Designing a minibinder for ribonuclease VapC

The binder covers a largely helical surface of ribonuclease VapC from Pseudomonadota, where leucines and phenylalanines form a hydrophobic patch bordered by loops and charged residues. All structures and binding effects described here are computed, and none is measured.

Target sequence: MILVDSSVWIDFFRGGHSAPSLVLTQCLGDSSREVGMPDLVLFEVMRGFREGRLMREAQALMGALPQVEIGGAQNALQAAERYRRLRAAGRTVRSPIDILLASYCMTHGHVLLHRDADFESLKDLGGLDTWPQ

Starting binder sequence: DEEEEEEEEAEFDELMEELLEIKKAFRANGKSGDSREAFAEIFVKLMSLLLESLDDDDFDFDFFAQ

Here is the predicted structure of the unmutated complex.
């Protein structure tokens, strides 16, 4: 399954033509690839909408994707362990959601579609399949 | 204009209803290749309609600049 970071969704909604946004479009249209929607990514994206029809349309459409719960206790413990390894290596990850998402992908073998330098530290742990690589 | 916007809303609602029927059928009949292809096609059409309408009045892009 492909999981998509909030920054890619936000750039996509901004009308961005970045490579990750184009890849997202291709993945959504490809019946052989399944795009999942993490609960905490849904939170990050939806909090940016103003109340109205387009908010309700976005909610319905993103809600139709396979839902993935990344906020459970098992992933929390695994993400905390991975965070401690990063910290011991002198690295930082500022977003708690980023480490939870990356950790979930590592554990379940999902591909992470991202656009942000923030995931570069997490790639150094190994076992994270990403686009871009 | 208001007529064009109302037509787009109606088109979105019709396609969304169709998408949800396909998703409901997944539970009843399992996922087939044809069903997954139809889902992906309709999903992309719906997303395109949403993006054509979306602007700064609907989404606070500055909120995410922090």
């Amino acid at each position: 399954m492909i999981l998509v970071d909030s920054s890619v969704w936000i750039d996509f909604f901004r009308g961005g033509h970045s490579a990750p946004s184009l890849v997202l479009t291709q993945c959504l249209g490809d019946s052989s690839r399944e795009v999942g929607m993490p609960d905490l990514v849904l939170f990050e994206v939806m909090r940016g909408f103003r109340e109205g029809r387009l908010m309700r349309e976005a909610q319905a459409l993103m809600g139709a994707l396979p839902q993935v719960e990344i906020g459970g206790a098992q992933n929390a413990l695994q993400a905390a362990e991975r965070y401690r390894r990063l910290r011991a290596a002198g690295r930082t990850v500022r977003s708690p959601i980023d480490i939870l998402l990356a950790s979930y992908c590592m554990t379940h073998g999902h591909v992470l579609l991202h656009r942000d330098a923030d995931f570069e530290s997490l790639k150094d742990l190994g076992g994270l399949d990403t686009w871009p690589q | 204009d208001e007529e064009e916007e109302e037509e787009e809303e109606a088109e979105f609602d019709e396609l969304m209803e169709e998408l949800l029927e396909i998703k409901k059928a997944f539970r009843a009949n399992g996922k087939s290749g044809d069903s997954r292809e139809a889902f992906a096609e309709i999903f992309v059409k719906l997303m395109s309609l949403l993006l054509e309408s979306l602007d700064d009045d609907d989404f606070d892009f500055d909120f995410f600049a922090q």

The 66-residue binder has two helices followed by a loop and a short third helix. Each trial mutates the running best, initially the starting design, and is compared with it. Mutations are always in the binder, and residues of VapC are marked as the target's.

Problem 1. What does E37K+V44Q+L54Y, in helix 2 and the loop after it, do to the starting design?

Solution. Predicted binding is reduced, and the starting design stays. V44 rests against target L28, whereas the polar Q44 meets target G29 instead. Y54 keeps target F13 and L54 but loses target F49, and K37 draws away from target S31. Poorer hydrophobic packing is a plausible cause, though no single mutation can be blamed.

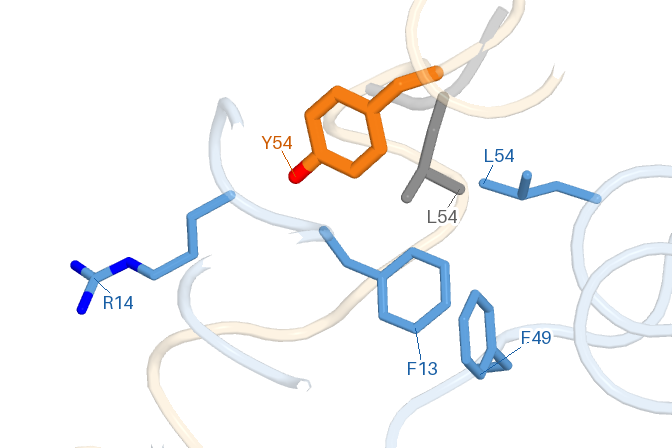
L54Y, with the old side chain gray, the new one orange, and target F13, R14, F49 and L54 blue. Each close-up shows one of several predicted models, with close polar atoms joined by dashes; the text counts only contacts that most of the models share.

Problem 2. How does E9A+A40S+S53Q, spread over the first two helices, fare?

Solution. The modelled interface improves, and this variant becomes the running best. A9 gives up the salt bridge from E9 to target R53 but still touches that arginine. The longer Q53 now hydrogen-bonds to it while staying against target L54. S40, like the alanine before it, lies against target G29 and S31. The new hydrogen bond may make up for the salt bridge, but the credit belongs to the mutations jointly.

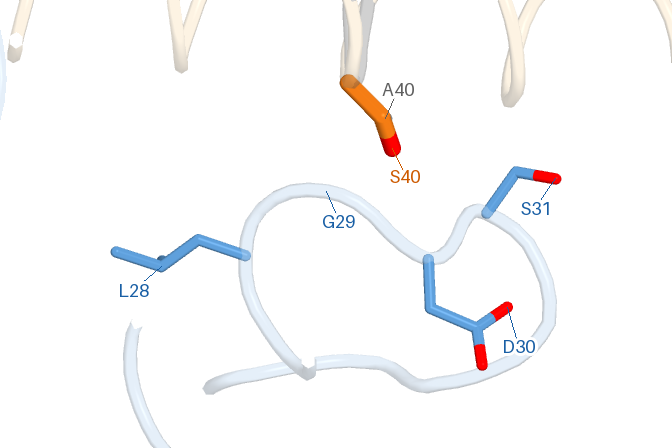
A40S beside target L28, G29, D30 and S31.

Problem 3. What follows from F12S+R36Y, in helices 1 and 2?

Solution. Predicted affinity is much lower, so neither mutation is kept. Binder F12 covers target E57 and L61, while the small serine only grazes target E57. Y36 exchanges the arginine's hydrogen bond to the backbone of target S31 for one to the backbone of target R33. Removing the ring at position 12 probably leaves hydrophobic surface uncovered, although R36Y may contribute.

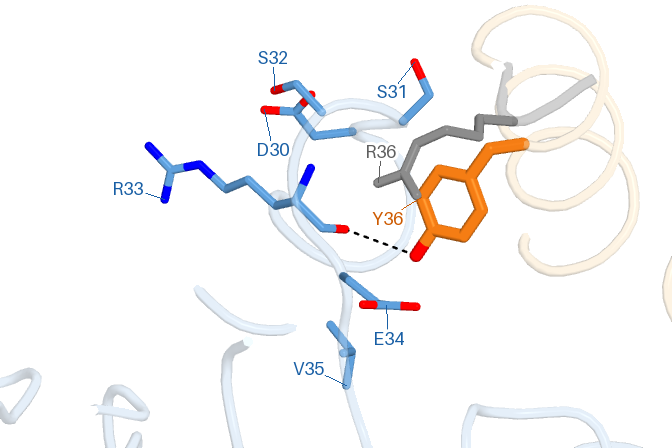
R36Y beside the target stretch from D30 to V35.

Problem 4. How does helix 1 respond to F12Y+L19M+K23R?

Solution. The combination is computed to be unfavorable and is dropped. Y12 loses target L61, although M19 now reaches it. K23 hydrogen-bonds to the backbone of target G63 and A64, at the end of a helix, and R23 keeps only the bond to target G63. Even conservative changes appear able to disturb this fit.

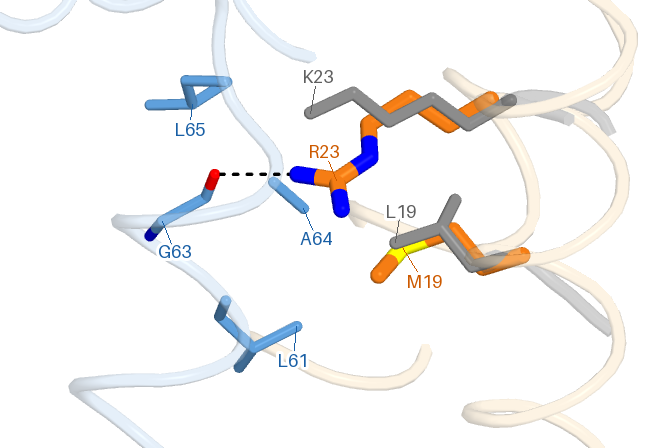
K23R and L19M with target L61, G63, A64 and L65.

Problem 5. What happens when E37K+D58Y replaces acidic residues in helix 2 and the following loop?

Solution. Predicted binding is essentially unchanged, and the running best stands. Position 37 only brushes target S31 with either charge. Y58 preserves the aspartate's contact with target L54 and its backbone-to-backbone hydrogen bond with target R50. Such a bond needs no particular side chain, which may explain the tolerance.

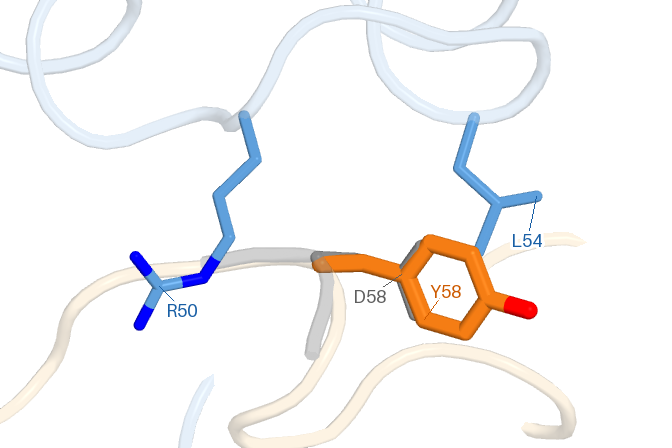
D58Y with target R50 and L54.

Problem 6. What is the effect of L54M+D57W, both in that loop?

Solution. Predicted affinity stays about level, and the pair is not adopted. Methionine, hydrophobic like leucine, meets the same target residues, F13, F49 and L54. W57 lies against target R50 and bonds to it through the binder's backbone, but D56 loses its own bond to that arginine, and F61 loses packing against target F13 and R14. Gains and losses may cancel.

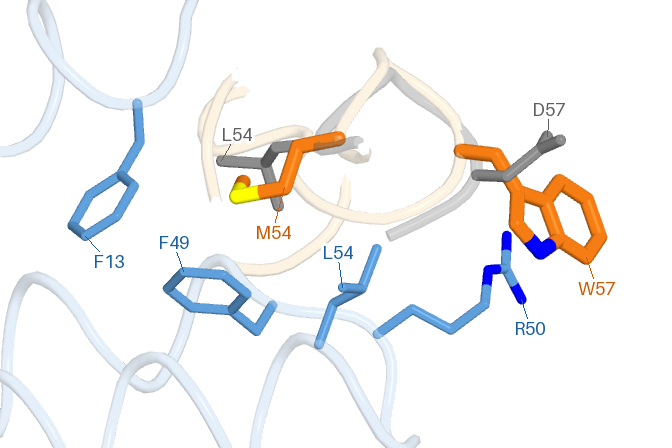
L54M and D57W with target F13, F49, R50 and L54.

Problem 7. How does L19V+E37W+F59V, spanning the first two helices and the loop, compare?

Solution. The modelled interface deteriorates, and the variant is set aside. F59 spreads across target I10, V45, G48 and F49, of which valine reaches only the last. W37 adds packing against target S31, and V19 stays marginal. The lost reach of the aromatic ring is the likeliest cause, though it is not tested alone.

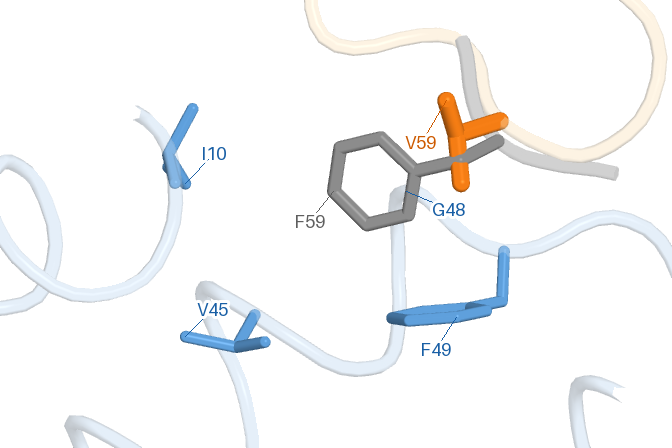
F59V with target I10, V45, G48 and F49.

Problem 8. What comes of K23V+V44L, in helices 1 and 2?

Solution. The pair is computed to be roughly neutral and is not carried forward. Valine cannot make the lysine's hydrogen bonds to target G63 and A64. Meanwhile L44 extends from target L28 to target G29, L19 settles against target A64, and F39 reaches target L65. Added packing may offset the lost polar contacts.

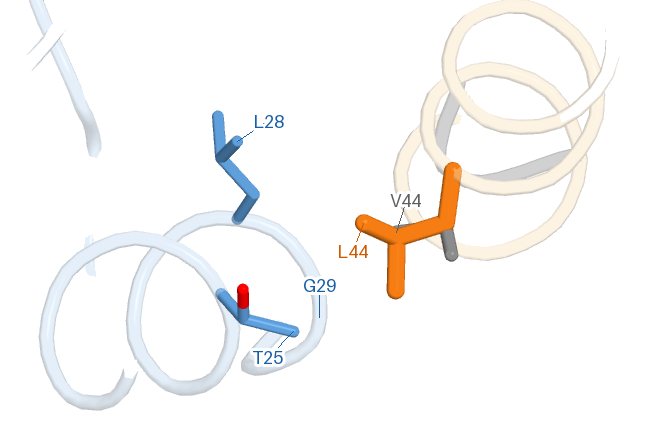
V44L with target T25, L28 and G29.

Problem 9. What does E5A+F61Y+F63L, near the two ends of the binder, do?

Solution. Predicted binding is about the same, so the running best remains. Position 5 hardly reaches target R53 before or after. Y61 keeps a ring against target F13 and R14 and hydrogen-bonds to the backbone of the former. L63 takes over the contact with target R47, suggesting that this position does not need an aromatic ring.

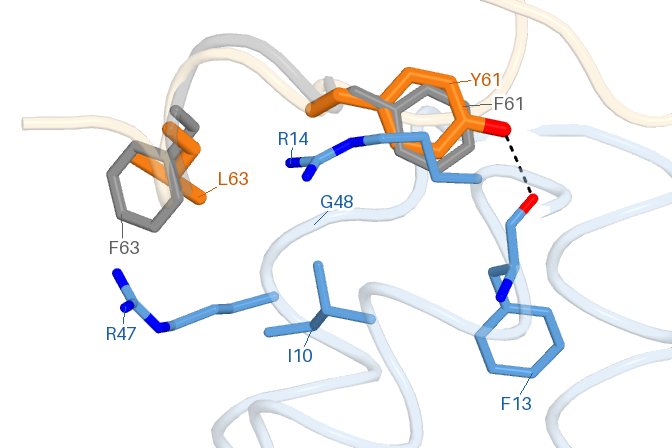
F61Y and F63L with target F13, R14 and R47.

Problem 10. How does the design respond to F43E+D56Y, in helix 2 and the loop?

Solution. Predicted binding is greatly reduced, and the variant is discarded. In the running best, F43 sits among target L28, L61 and L65, and the backbone of D56 bonds to target R50. The variant cannot be placed reliably on the target, so its contacts are unknown. Burying a carboxylate among leucines is usually costly, which makes F43E the main suspect.

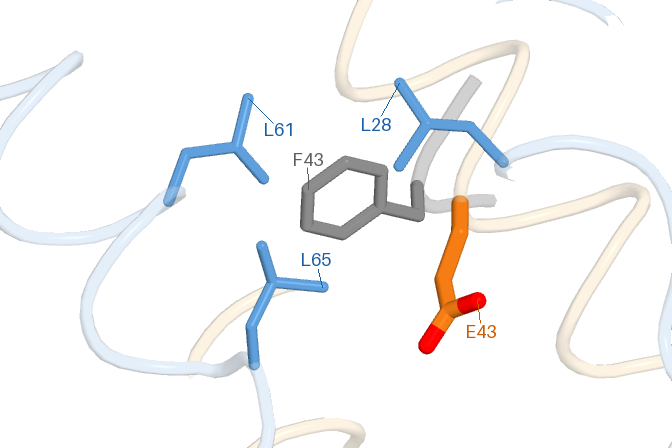
F43E with target L28, L61 and L65, the variant overlaid on the earlier design's pose.

Problem 11. What results from M16D+F63L, in helices 1 and 3?

Solution. The pair is computed to be strongly unfavorable and is rejected. M16 lies against target A60 and L61, whereas aspartate abandons that packing and puts a negative charge near target E57. K23 also loses its bond to target A64. L63 still touches target R47 and is tolerated in trial 9, so the evidence points to M16D.

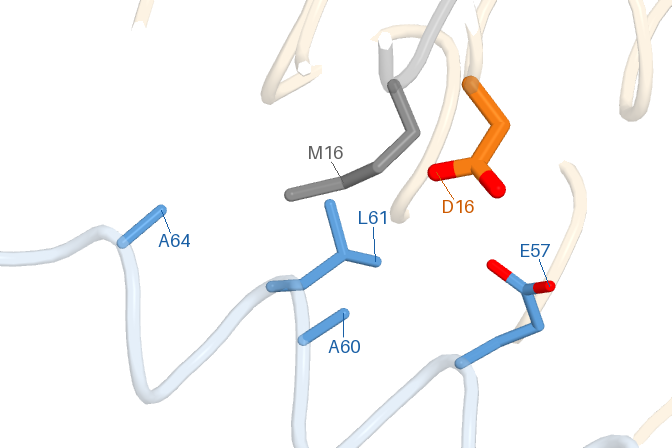
M16D with target E57, A60, L61 and A64.

Problem 12. What does D60Y+F61M change, where the loop enters helix 3?

Solution. Predicted affinity hardly moves, and the running best is retained. Y60 keeps the backbone pairing with target G48. M61 leaves target F13 and R14 for target I10, E44, R47 and G48, while F59 takes up the vacated surface and F63 loses target R47. This end of the binder seems able to repack at little cost.

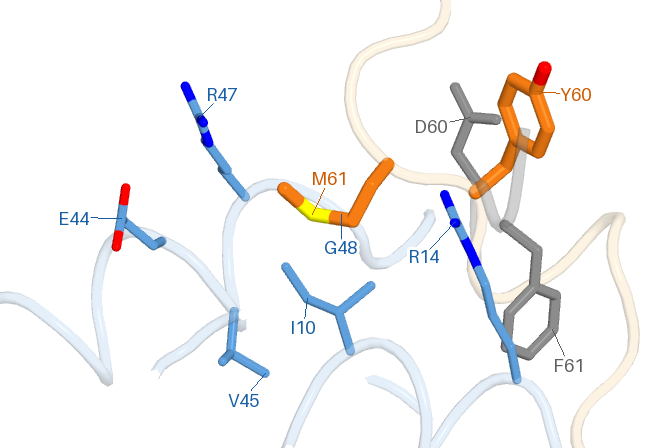
F61M and D60Y with target I10, R14, E44, R47 and G48, the old binder overlaid on the new pose.

Problem 13. How does R36Y+D56F, in helix 2 and the loop, turn out?

Solution. Predicted affinity is lower, and both mutations are dropped. Y36 touches target S31 without the arginine's hydrogen bond to its backbone. F56 loses the bond to target R50 and finds no lasting partner. That bond also disappears in the neutral trials 6 and 12, so the change at position 36, or an exposed ring at 56, may matter more.

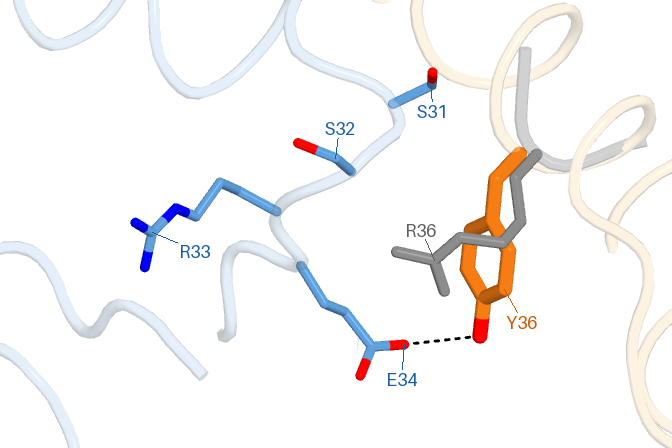
R36Y with target S31, S32, R33 and E34.

Problem 14. What is the outcome of E5K+A9F+F43E, in the first two helices?

Solution. The modelled interface deteriorates, leaving the running best in place. E43 only skims target L28 and L65 and no longer reaches target L61, and K31 loses its salt bridge to target E34. K5 makes no stable contact. F9 packs against target R53 and bonds to it through the binder's backbone, while D13 gains a salt bridge to it. These gains may explain why the loss is milder than in trial 10.

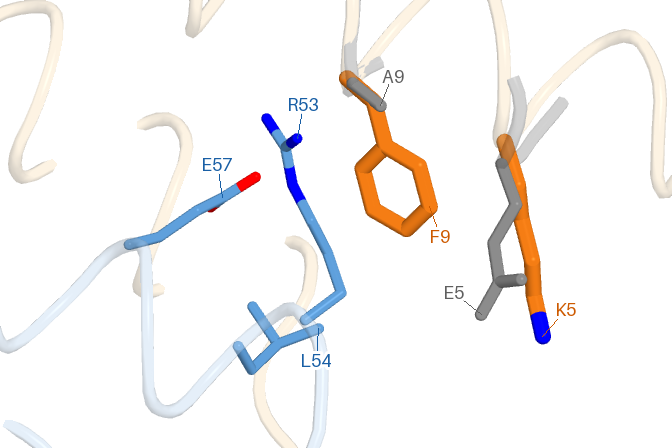
A9F and E5K with target R53, L54 and E57.

Problem 15. How does F39E+Q53L, both in helix 2, perform?

Solution. Predicted binding is reduced, and the pair is not kept. F39 rests on target A64, but glutamate holds no steady contact. L53 still meets target L54, yet its side chain cannot hydrogen-bond to target R53 as glutamine does. K23 also loses its bond to target G63. Either mutation could be responsible.

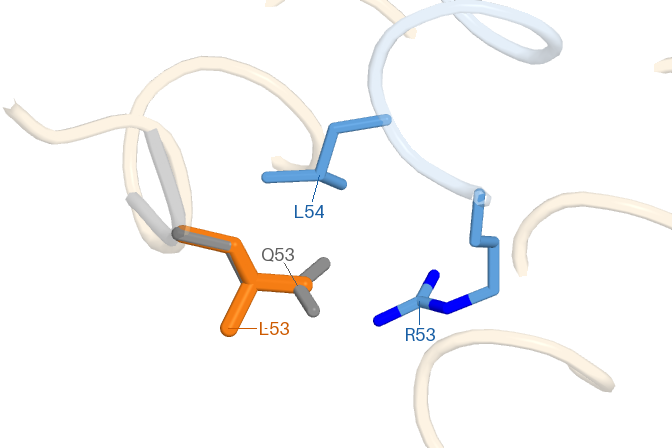
Q53L with target R53 and L54.

Problem 16. What happens with L50F+F64Y, in helices 2 and 3?

Solution. Predicted affinity is higher, and this variant becomes the running best. L50 touches target L54 and A58, and the larger F50 also reaches target F13, F49, E57 and L61. Y64 keeps the ring's packing against target I10, E44 and G48 and adds hydrogen bonds to the backbone of target E44, V45 and G48. Fuller coverage of the hydrophobic patch and a well-placed hydroxyl may both help, but their shares cannot be separated.

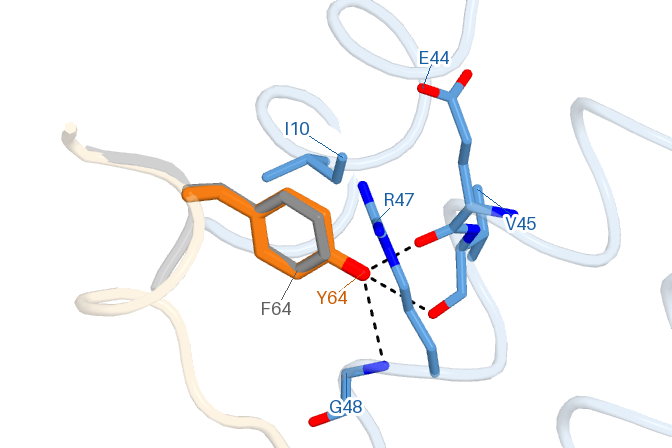
F64Y with target I10, E44, V45, R47 and G48.

Problem 17. What effect does L46I+D57Q have, in helix 2 and the loop?

Solution. The modelled interface is about as good as before, and the running best stays. I46 meets target L61 as leucine does, and the backbone of Q57 gains a bond to target R50. Elsewhere, binder F12 loses target L61, F39 loses target A64, and K23 loses its bond to target G63. The contacts do not fully explain why these losses cost so little.

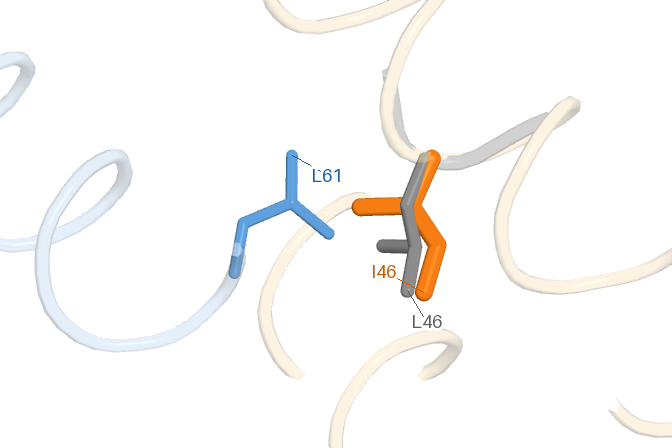
L46I beside target L61.

Problem 18. How does D58N+F63L, in the loop and helix 3, compare?

Solution. Predicted binding is effectively unchanged, and the pair is not adopted. N58 preserves the backbone pairing with target R50 and the contact with target L54, and L63 again stands in for phenylalanine against target R47. Both fit the tolerance seen in trials 5 and 9.

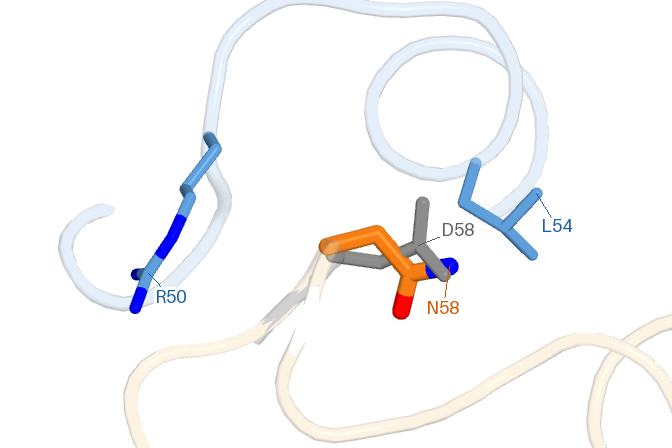
D58N with target R50 and L54.

The best design overall carries E9A+A40S+S53Q from trial 2 and L50F+F64Y from trial 16, and its interface is predicted with confidence.

Final binder sequence: DEEEEEEEAAEFDELMEELLEIKKAFRANGKSGDSREAFSEIFVKLMSLFLEQLDDDDFDFDFYAQ

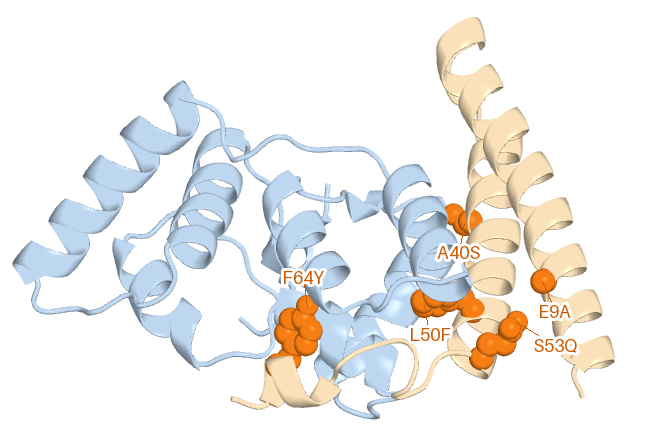
The whole final complex, with the target pale blue, the binder pale orange, and side chains that differ from the start as orange spheres.

Against this target, the predictions favor a broad hydrophobic face. Binder F43 sits among the target's leucines, F50 spans the patch from target F13 to target L61, F12 and M16 contribute from helix 1, and F59 covers target I10 and F49. Binder V44, L46, M47, L51 and L54 complete the face, although M47 and L51 are never varied. Since every trial combines mutations, preferences at single positions remain inferences.

Around that face, the favored design makes hydrogen bonds to the target's backbone, from K23, from Y64, and from the main chain at positions 58 and 60, where side chains can vary. It also has small residues at 9 and 40 and glutamine at 53, though that glutamine's bond to target R53 is not among the final contacts. Position 63 accepts leucine, and position 61 accepts tyrosine or methionine. The predictions argue against acidic residues at 16, 39 and 43, small side chains at 12 and 59, and, less certainly, tyrosine at 36.